The target is a DUF222 domain-containing protein from Labedella endophytica.

Target sequence: MTPPGNQGEVHHVADYALIRVIFEGAGSAWWVTSASTREERIKRSFRIVLDELEQADSREAKSIPQLRTAASRQTRQQALDRIRELTKQLRAEMDAAGIPAAASAKIIMPKILNSAGRATTDGVEYGFSTAWSMTSSVAHGALTSVLQLSDRTQRSDMIMSNPDSVLAFTDPAGALLTLTRQSWHRYARATA

Starting minibinder sequence: MESLTEEFERTIKRYPKKAEKNPDVAKDLLVALTVARFFSGSSFFDSPRARKTIKNVLSAKRR

A model of the two together, with the target as the first chain:
């Protein structure tokens, strides 16, 4: 059983981290499915897949030196080699299609979320980009706090002590999920 | 209760595996798999279907 005082702070951190994941995931899904042409949806998917390959490369490369056996290292090295082969082929296809090897979807997230905010039709103003930025700031501070809570070496008192601020994001997160579901339904019908 | 994850999975299951070699189907399936991964609990590349779909897209003529 964790100490009672730490559990309360971890719940607030987890709530903000969950809200941030919703903005990033639903925003990205909306971005891909809402593209005006099939070609653009495919191009946006390529950019997301490239980001995933780069993240997978980083995870594998960091984990291999930590593996205990040569067999495990060889298995993971083979996975890393396949990731790098796919990355090279994807970059070549993107170059041939005139798609810049752009930065990850995370770098363009403010533009994505602003576009989503303008696409809502329920008459409610949504600051998705602002909300995402605020939850990302909390998540970074919260991760630091979680890593150091048992050591009691720093305070994590500013945002985590205001639980009502999490509730301010549930309506915008719900609105974005609804927008994404509508966009997905239109896409799914078009490809069925 | 219906979730976005369940909706994405239903859509993906409707793609016939035989048609995945068709370049147009492979590209549409890639879009669907890319979107669905945001709501899955696993890495995109843990899925053999996702890896196969990427290879089918990359071996096809560009559109």
């Amino acid at each position: 059983m964790t100490p009672p005082g730490n559990q309360g702070e971890v719940h607030h951190v987890a709530d903000y981290a969950l809200i941030r994941v919703i903005f990033e995931g639903a925003g990205s899904a909306w971005w891909v499915t809402s593209a005006s042409t099939r070609e653009e949806r495919i191009k946006r998917s390529f950019r997301i897949v490239l980001d995933e390959l780069e993240q997978a490369d980083s995870r594998e490369a960091k984990s291999i030196p930590q593996l205990r056996t040569a067999a495990s290292r060889q298995t993971r090295q083979q996975a890393l080699d396949r990731i790098r082969e796919l990355t090279k082929q994807l970059r070549a296809e993107m170059d041939a299609a005139g798609i810049p090897a752009a930065a990850s979807a995370k770098i363009i997230m403010p533009k994505i979320l602003n576009s989503a905010g303008r696409a809502t039709t329920d008459g409610v103003e949504y600051g998705f980009s602002t909300a995402w930025s605020m939850t990302s700031s909390v998540a970074h501070g919260a991760l630091t706090s979680v890593l150091q809570l048992s050591d009691r070496t720093q305070r994590s008192d500013m945002i985590m002590s205001n639980p009502d601020s999490v509730l301010a994001f549930t309506d915008p997160a719900g609105a974005l999920l609804t927008l994404t579901r509508q966009s997905w339904h239109r896409y799914a019908r078009a490809t069925a | 209760m219906e979730s976005l994850t369940e909706e994405f999975e239903r859509t993906i299951k409707r793609y016939p595996k035989k048609a995945e070699k068709n370049p147009d189907v492979a590209k549409d399936l890639l879009v669907a798999l890319t979107v669905a991964r945001f709501f899955s609990g696993s890495s995109f590349f843990d899925s053999p279907r996702a890896r196969k779909t990427i290879k089918n897209v990359l071996s096809a003529k560009r559109r």

Every structure and outcome described here comes from computation, not from experiment.

The first trial is V35L, in the binder's second helix, where Val35 rests against the target's Ala29, Val32 and Trp184. This substitution leaves a much weaker predicted binder and is dropped. The model cannot place the variant reliably, which suggests too little room for leucine's extra carbon.

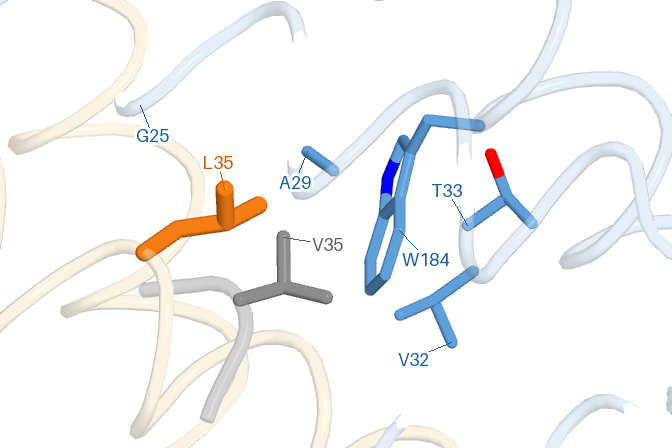
V35L near the target's Ala29, Val32 and Trp184, with the old side chain in gray, the new one in orange and target residues in blue. Each close-up shows one of several predicted models, with close polar atoms joined by dashes; the discussion ignores those that don't recur across predictions.

The next trial, V35A, shortens the same valine. Once it is introduced, the predicted interaction strengthens greatly, and this design becomes the baseline. Ala35 still reaches the target's Val32 and Trp184, while the binder's Arg14 gains hydrogen bonds to Thr191 and the backbone of Ala188. A few other contacts lapse, but a smaller side chain probably lets the helix settle more comfortably.

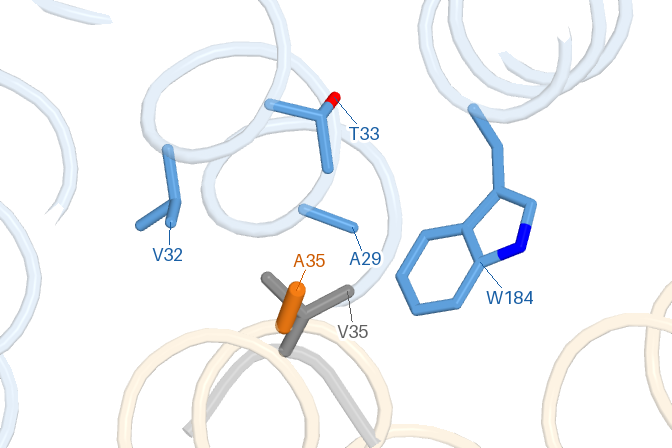
V35A beside the target's Ala29, Val32, Thr33 and Trp184.

F8M/T34V/F38A spans two helices. In the first, Phe8 touches the target's Trp184; in the second, Thr34 meets Ser45 and Ile48, and Phe38 meets Val21, Ile22 and Gly25. Introducing the trio plainly increases predicted affinity, and all three enter the baseline. Met8 and Val34 keep the old partners, whereas Ala38 only grazes the target's Gly25 and Ser28. The binder shifts, bringing its Ile12 against Trp184 and its Tyr15 into a hydrogen bond with Thr191. Shedding a bulky ring or replacing a hydroxyl with a methyl may help, but no substitution can be credited alone.

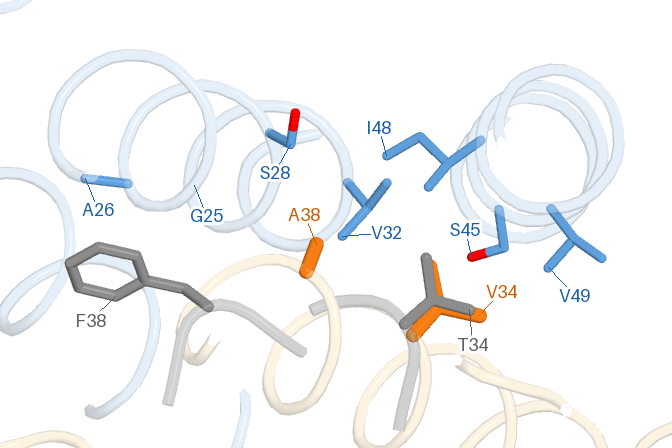
T34V and F38A, with the target's Gly25, Ser28, Ser45 and Ile48.

R14M/A35K/L58V alters Arg14, which now only brushes the target's Ala188 and Ala192; Ala35, which sits against Ala29 and Trp184; and third-helix Leu58, which contacts Leu90 and Glu93. The model expects binding to fall sharply, and the set is discarded. No dependable placement emerges. A long, charged lysine in the tight, nonpolar space at position 35 is a likely culprit, though it is not tested alone.

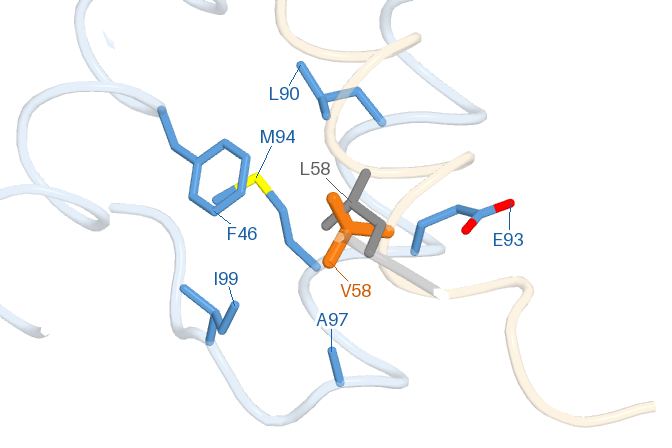
L58V laid onto the earlier design's pose, near the target's Phe46, Leu90 and Glu93.

V31Y replaces a second-helix valine surrounded by the target's Val32, Arg41, Ile42 and Tyr187. If the binder undergoes this substitution, its complex is predicted to form far less readily, so valine stays. The variant's position is uncertain, presumably because this enclosed site cannot accommodate an aromatic ring.

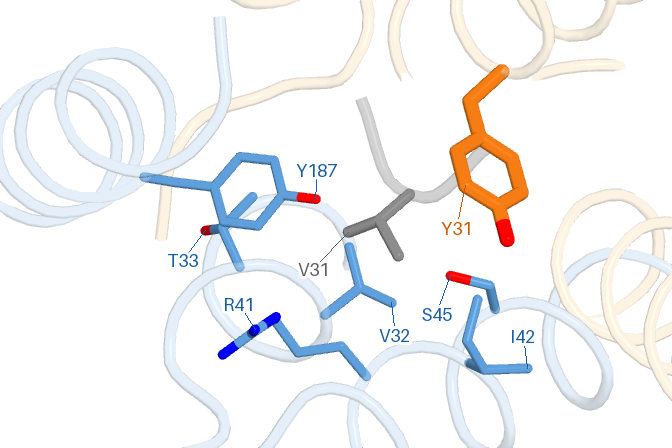
V31Y laid onto the earlier design's pose, among the target's Val32, Arg41, Ile42 and Tyr187.

I12V trims a first-helix isoleucine that leans on the target's Trp184. The substitution seems inconsequential for predicted binding, and the baseline stands. Val12 has no consistent target contact, while the binder's Phe39 picks up Thr180. Ile12's contribution appears dispensable, perhaps because other residues also cover Trp184.

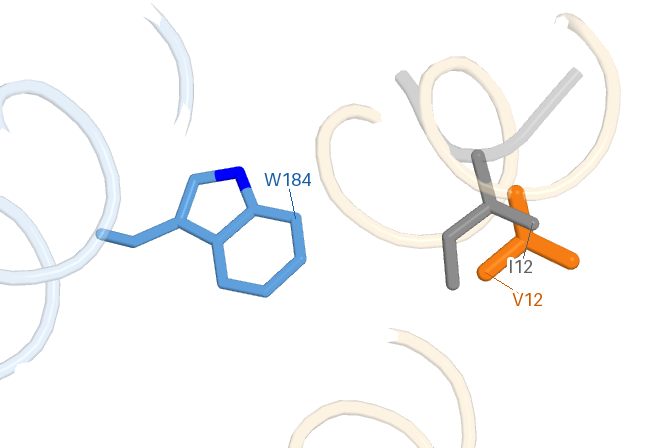
I12V next to the target's Trp184.

I12W/K27L enlarges that isoleucine and replaces second-helix Lys27, which lies against the target's Ile42. The pair leaves a far weaker binder in the prediction and is rejected. With no trustworthy complex to inspect, the cause is open: tryptophan may crowd Trp184, or leucine may suit a partly exposed position poorly.

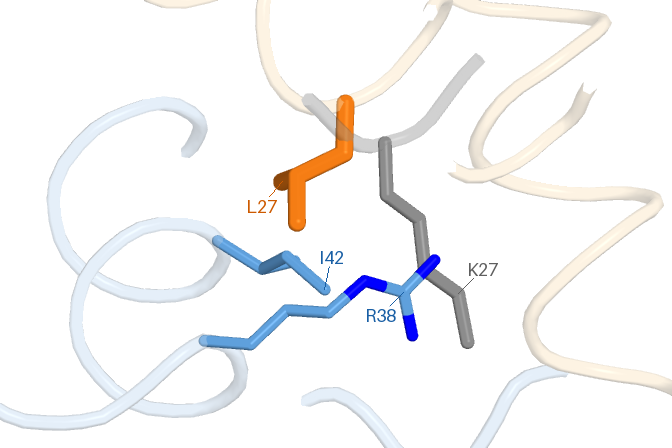
K27L near the target's Arg38 and Ile42.

A38T changes the second-helix alanine that skims the target's Gly25 and Ser28. Once it is introduced, the modelled interaction persists essentially unaltered, and alanine is retained. Thr38 nestles against the target's Ser28 and Ala29, so there is apparently room for a small branched side chain but little reward for filling it.

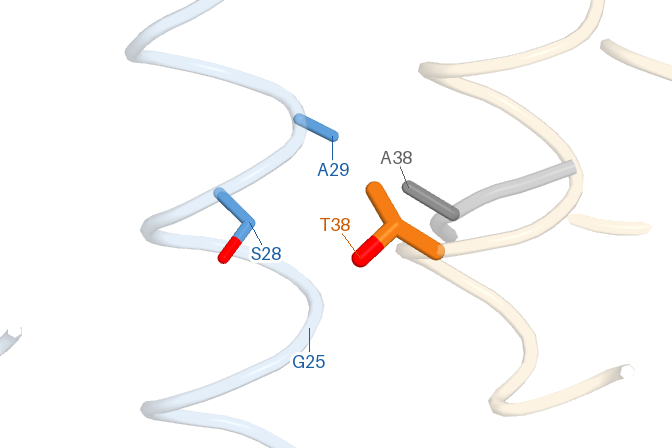
A38T beside the target's Gly25, Ser28 and Ala29.

In D24E/F44R, second-helix Asp24 starts out in a salt bridge with the target's Arg38, while Phe44, in the loop after that helix, covers Val49 and makes a backbone hydrogen bond to Glu52. Introducing the pair greatly decreases predicted affinity, so neither is kept. The binder moves, and neither new residue holds a steady contact; a salt bridge from its Arg37 to the target's Glu52 does not compensate. Arginine is probably a poor cover for nonpolar Val49, although the longer acid may also matter.

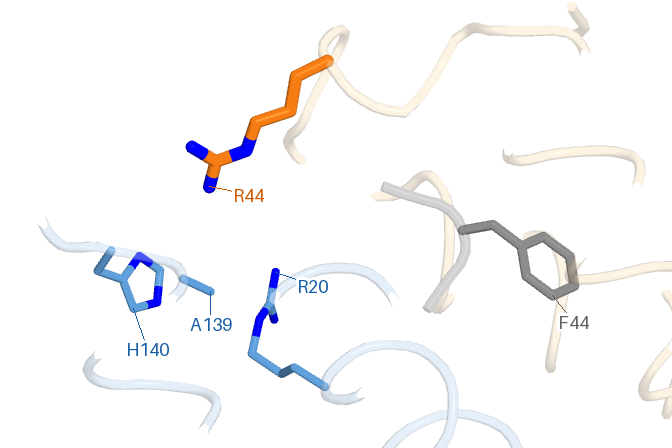
F44R with the old binder laid onto the new pose, near the target's Arg20, Ala139 and His140.

D28N/A35W lies within the second helix. Asp28 forms a salt bridge with the target's Arg38, makes a backbone hydrogen bond to Tyr187 and touches Thr191; Ala35 faces Ala29 and Trp184. For this pair, the model expects binding to drop steeply, and the baseline holds. The variant cannot be positioned with confidence. Asparagine removes the charge, and tryptophan goes where even leucine seems too large, so either could be responsible.

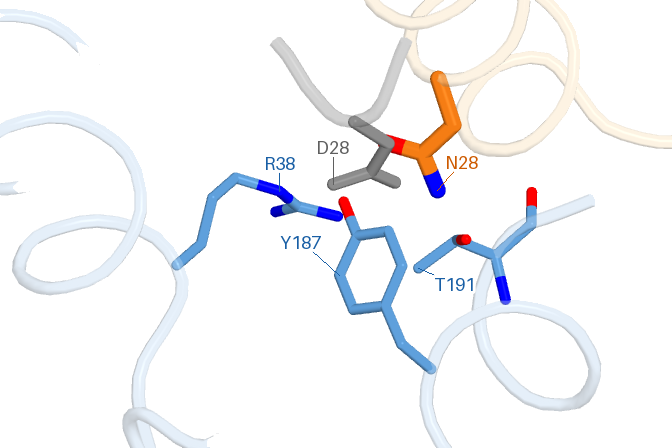
D28N laid onto the earlier design's pose, with the target's Arg38, Tyr187 and Thr191.

F45L changes a loop phenylalanine that contacts the target's Val49 and Leu53. With this substitution, the complex is expected to form about as readily, and it is not adopted. Leu45 keeps Leu53 but loses Val49, suggesting that a hydrophobic side chain suffices here without an aromatic ring.

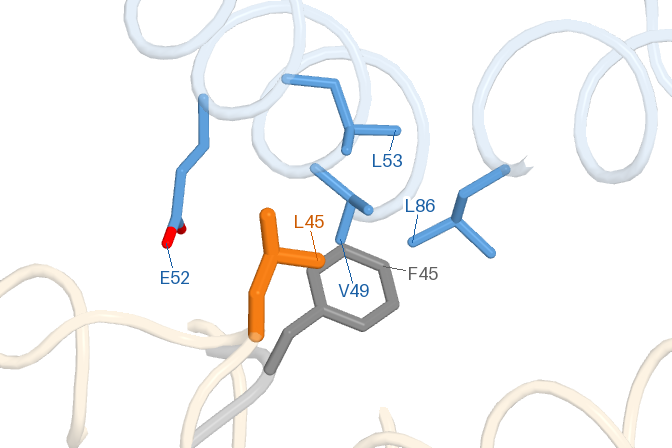
F45L near the target's Val49 and Leu53.

D28R/F39W reverses the charge facing the target's Arg38 and enlarges second-helix Phe39, which lies against Ala26, Ala29 and Leu177. The combination seems strongly unfavorable to predicted binding and is set aside. No reliable arrangement results. Repulsion between the two arginines is plausible, as is crowding by the larger ring.

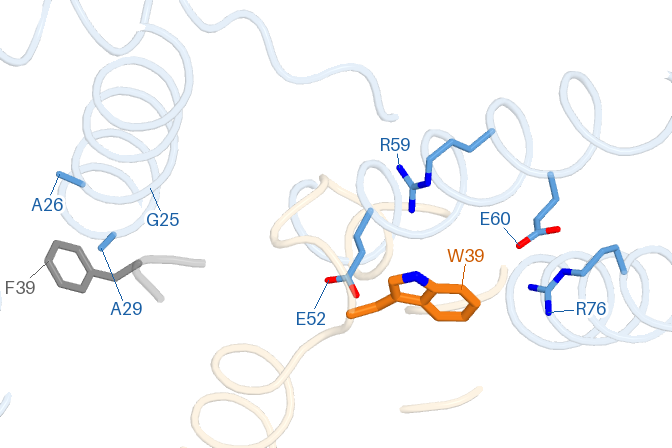
F39W laid onto the earlier design's pose, with target residues including Gly25, Ala26 and Ala29.

T11M/D28Q/F44K replaces first-helix Thr11, which touches the target's Trp184 and Ala188, along with Asp28 opposite Arg38 and Phe44 over Val49. These substitutions leave a much poorer predicted binder, and none is carried forward. The model finds no convincing fit. Losing both a salt bridge and a hydrophobic contact could explain this, while methionine's effect is unknown.

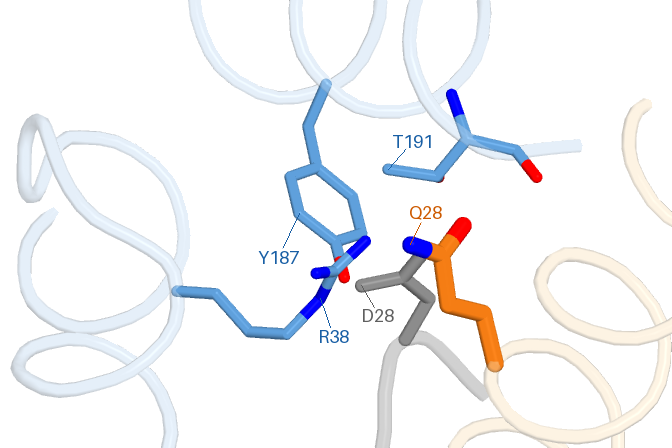
D28Q laid onto the earlier design's pose, near the target's Arg38, Tyr187 and Thr191.

L58Q/R62M concerns the third helix, where Leu58 meets the target's Leu90 and Glu93, and Arg62 just reaches Ala97. Once the pair is introduced, the predicted interaction weakens greatly, and the baseline is unchanged. Neither new residue keeps a steady contact, and the binder shifts, losing contacts made by its Phe39, Ser43 and Phe44. Since Arg62 is so lightly engaged, putting polar glutamine in place of leucine is the likelier cause.

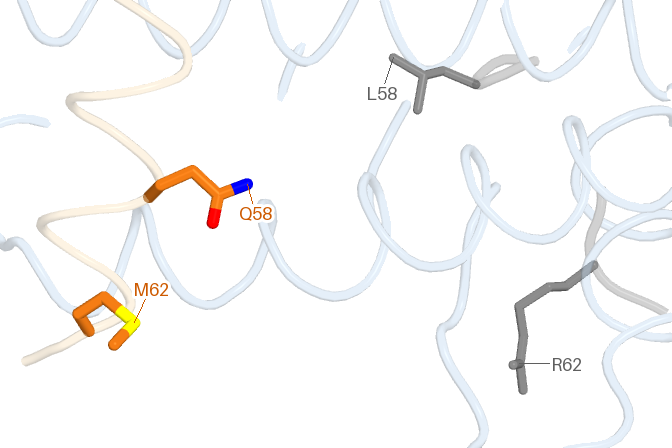
R62M and L58Q with the old binder laid onto the new pose, where no target residue is close enough to be drawn.

I12P/A32P replaces one residue in each of the first two helices, both touching the target's Trp184. Introducing the prolines sharply lowers computed affinity, and they are discarded. Pro12 loses steady contact, Pro32 only grazes Trp184 and Tyr187, and the shifted binder's Tyr15 leaves Thr191. Proline lacks the backbone hydrogen that a helix needs, so distortion is a reasonable explanation.

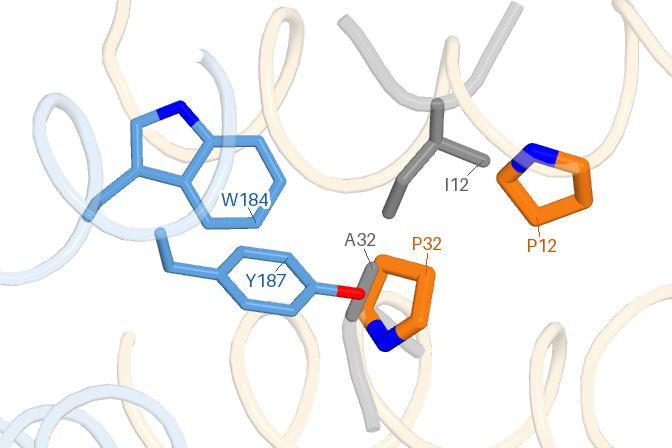
A32P and I12P near the target's Trp184 and Tyr187.

K27E/R62A reverses the charge of Lys27, beside the target's Ile42, and shortens Arg62, at the edge of Ala97. The model expects binding to rise plainly, and both substitutions join the baseline. Glu27 keeps Ile42 and adds a salt bridge to the target's Arg38. Ala62 remains marginal, but the binder's Lys61 now contacts Ala97 and Ile99. Placing an acid near Arg38 is an attractive explanation, although the two substitutions are not separated.

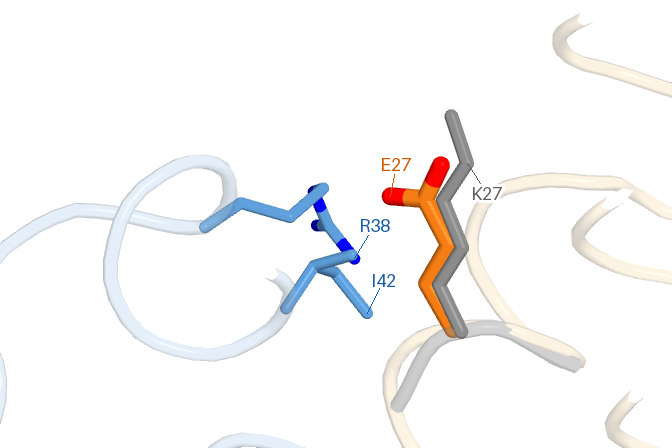
K27E with the target's Arg38 and Ile42.

E7K/D24L/F44L alters first-helix Glu7, which forms a salt bridge with the target's Arg181 and a hydrogen bond with His185; Asp24, which contacts Arg38; and Phe44, over Val49. If the binder undergoes all three, its complex is predicted to form much less readily, so the baseline stays. No credible placement is found. Removing acids near two target arginines probably hurts, and the milder F44L cannot be judged separately.

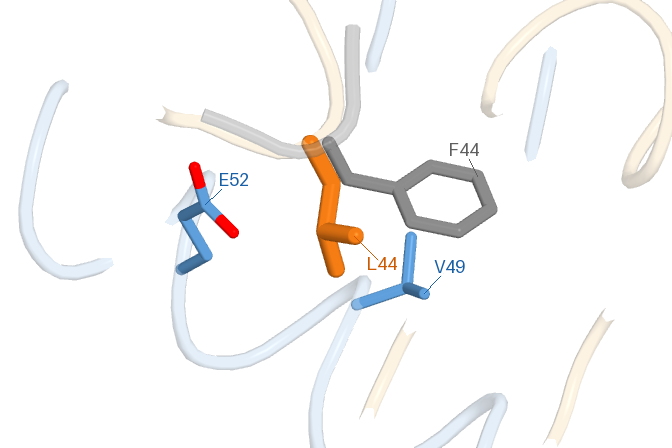
F44L beside the target's Val49 and Glu52.

E2Y/D28M/V57I changes Glu2, near the binder's N-terminus and only faintly touching the target's Arg181; Asp28, paired with Arg38; and third-helix Val57, against Phe46. The set seems highly unfavorable to modelled binding and is dropped. The binder's placement is again uncertain. Every Asp28 replacement tried fares badly, which points to its salt bridge, though each comes with other substitutions.

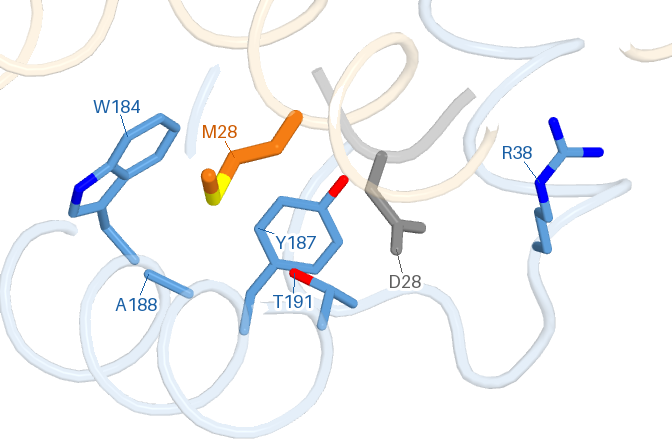
D28M near the target's Arg38, Tyr187 and Thr191.

The best design overall carries F8M/K27E/T34V/V35A/F38A/R62A. It is predicted to bind far better than the starting design, with a confidently modelled interface.

Final sequence: MESLTEEMERTIKRYPKKAEKNPDVAEDLLVALVAARAFSGSSFFDSPRARKTIKNVLSAKAR

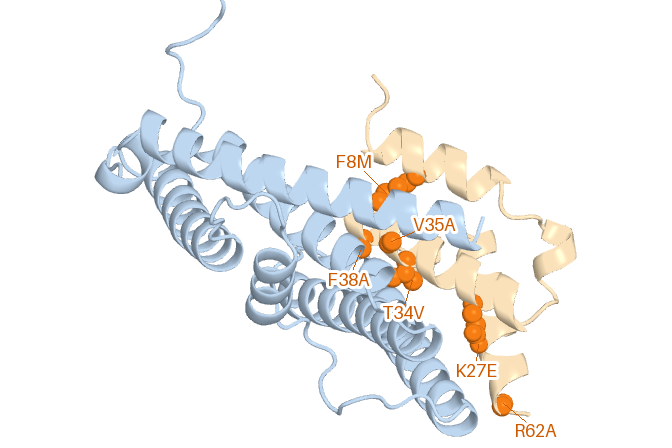
The whole final complex, with the target in pale blue, the binder in pale orange and side chains that differ from the start as orange spheres.

Against this target, the predictions favor a second helix with compact, nonpolar side chains at its center. The clearest evidence is for alanine at binder position 35, facing the target's Ala29 and Trp184, and for valine over tyrosine at 31. Position 38 accepts alanine or threonine. The best design also has Val34 against the target's Ser45 and Ile48, with Met8, Thr11, Ile12 and Ala32 around Trp184.

Less directly, the predictions favor acids facing the target's arginines: binder positions 24, 27 and 28 near Arg38, and 7 near Arg181. They also favor hydrophobic side chains at 39 against the target's Ala26, Ala29 and Leu177, at 44 and 45 over Val49 and Leu53, and at 30, 54, 57 and 58 around Phe46. Positions 12 and 45 tolerate modest trimming. The changes to avoid are added bulk at 31 or 35 and, on evidence from combined substitutions, loss of the acid at 28, charged or polar residues at 44 or 58, and prolines within the contacting helices.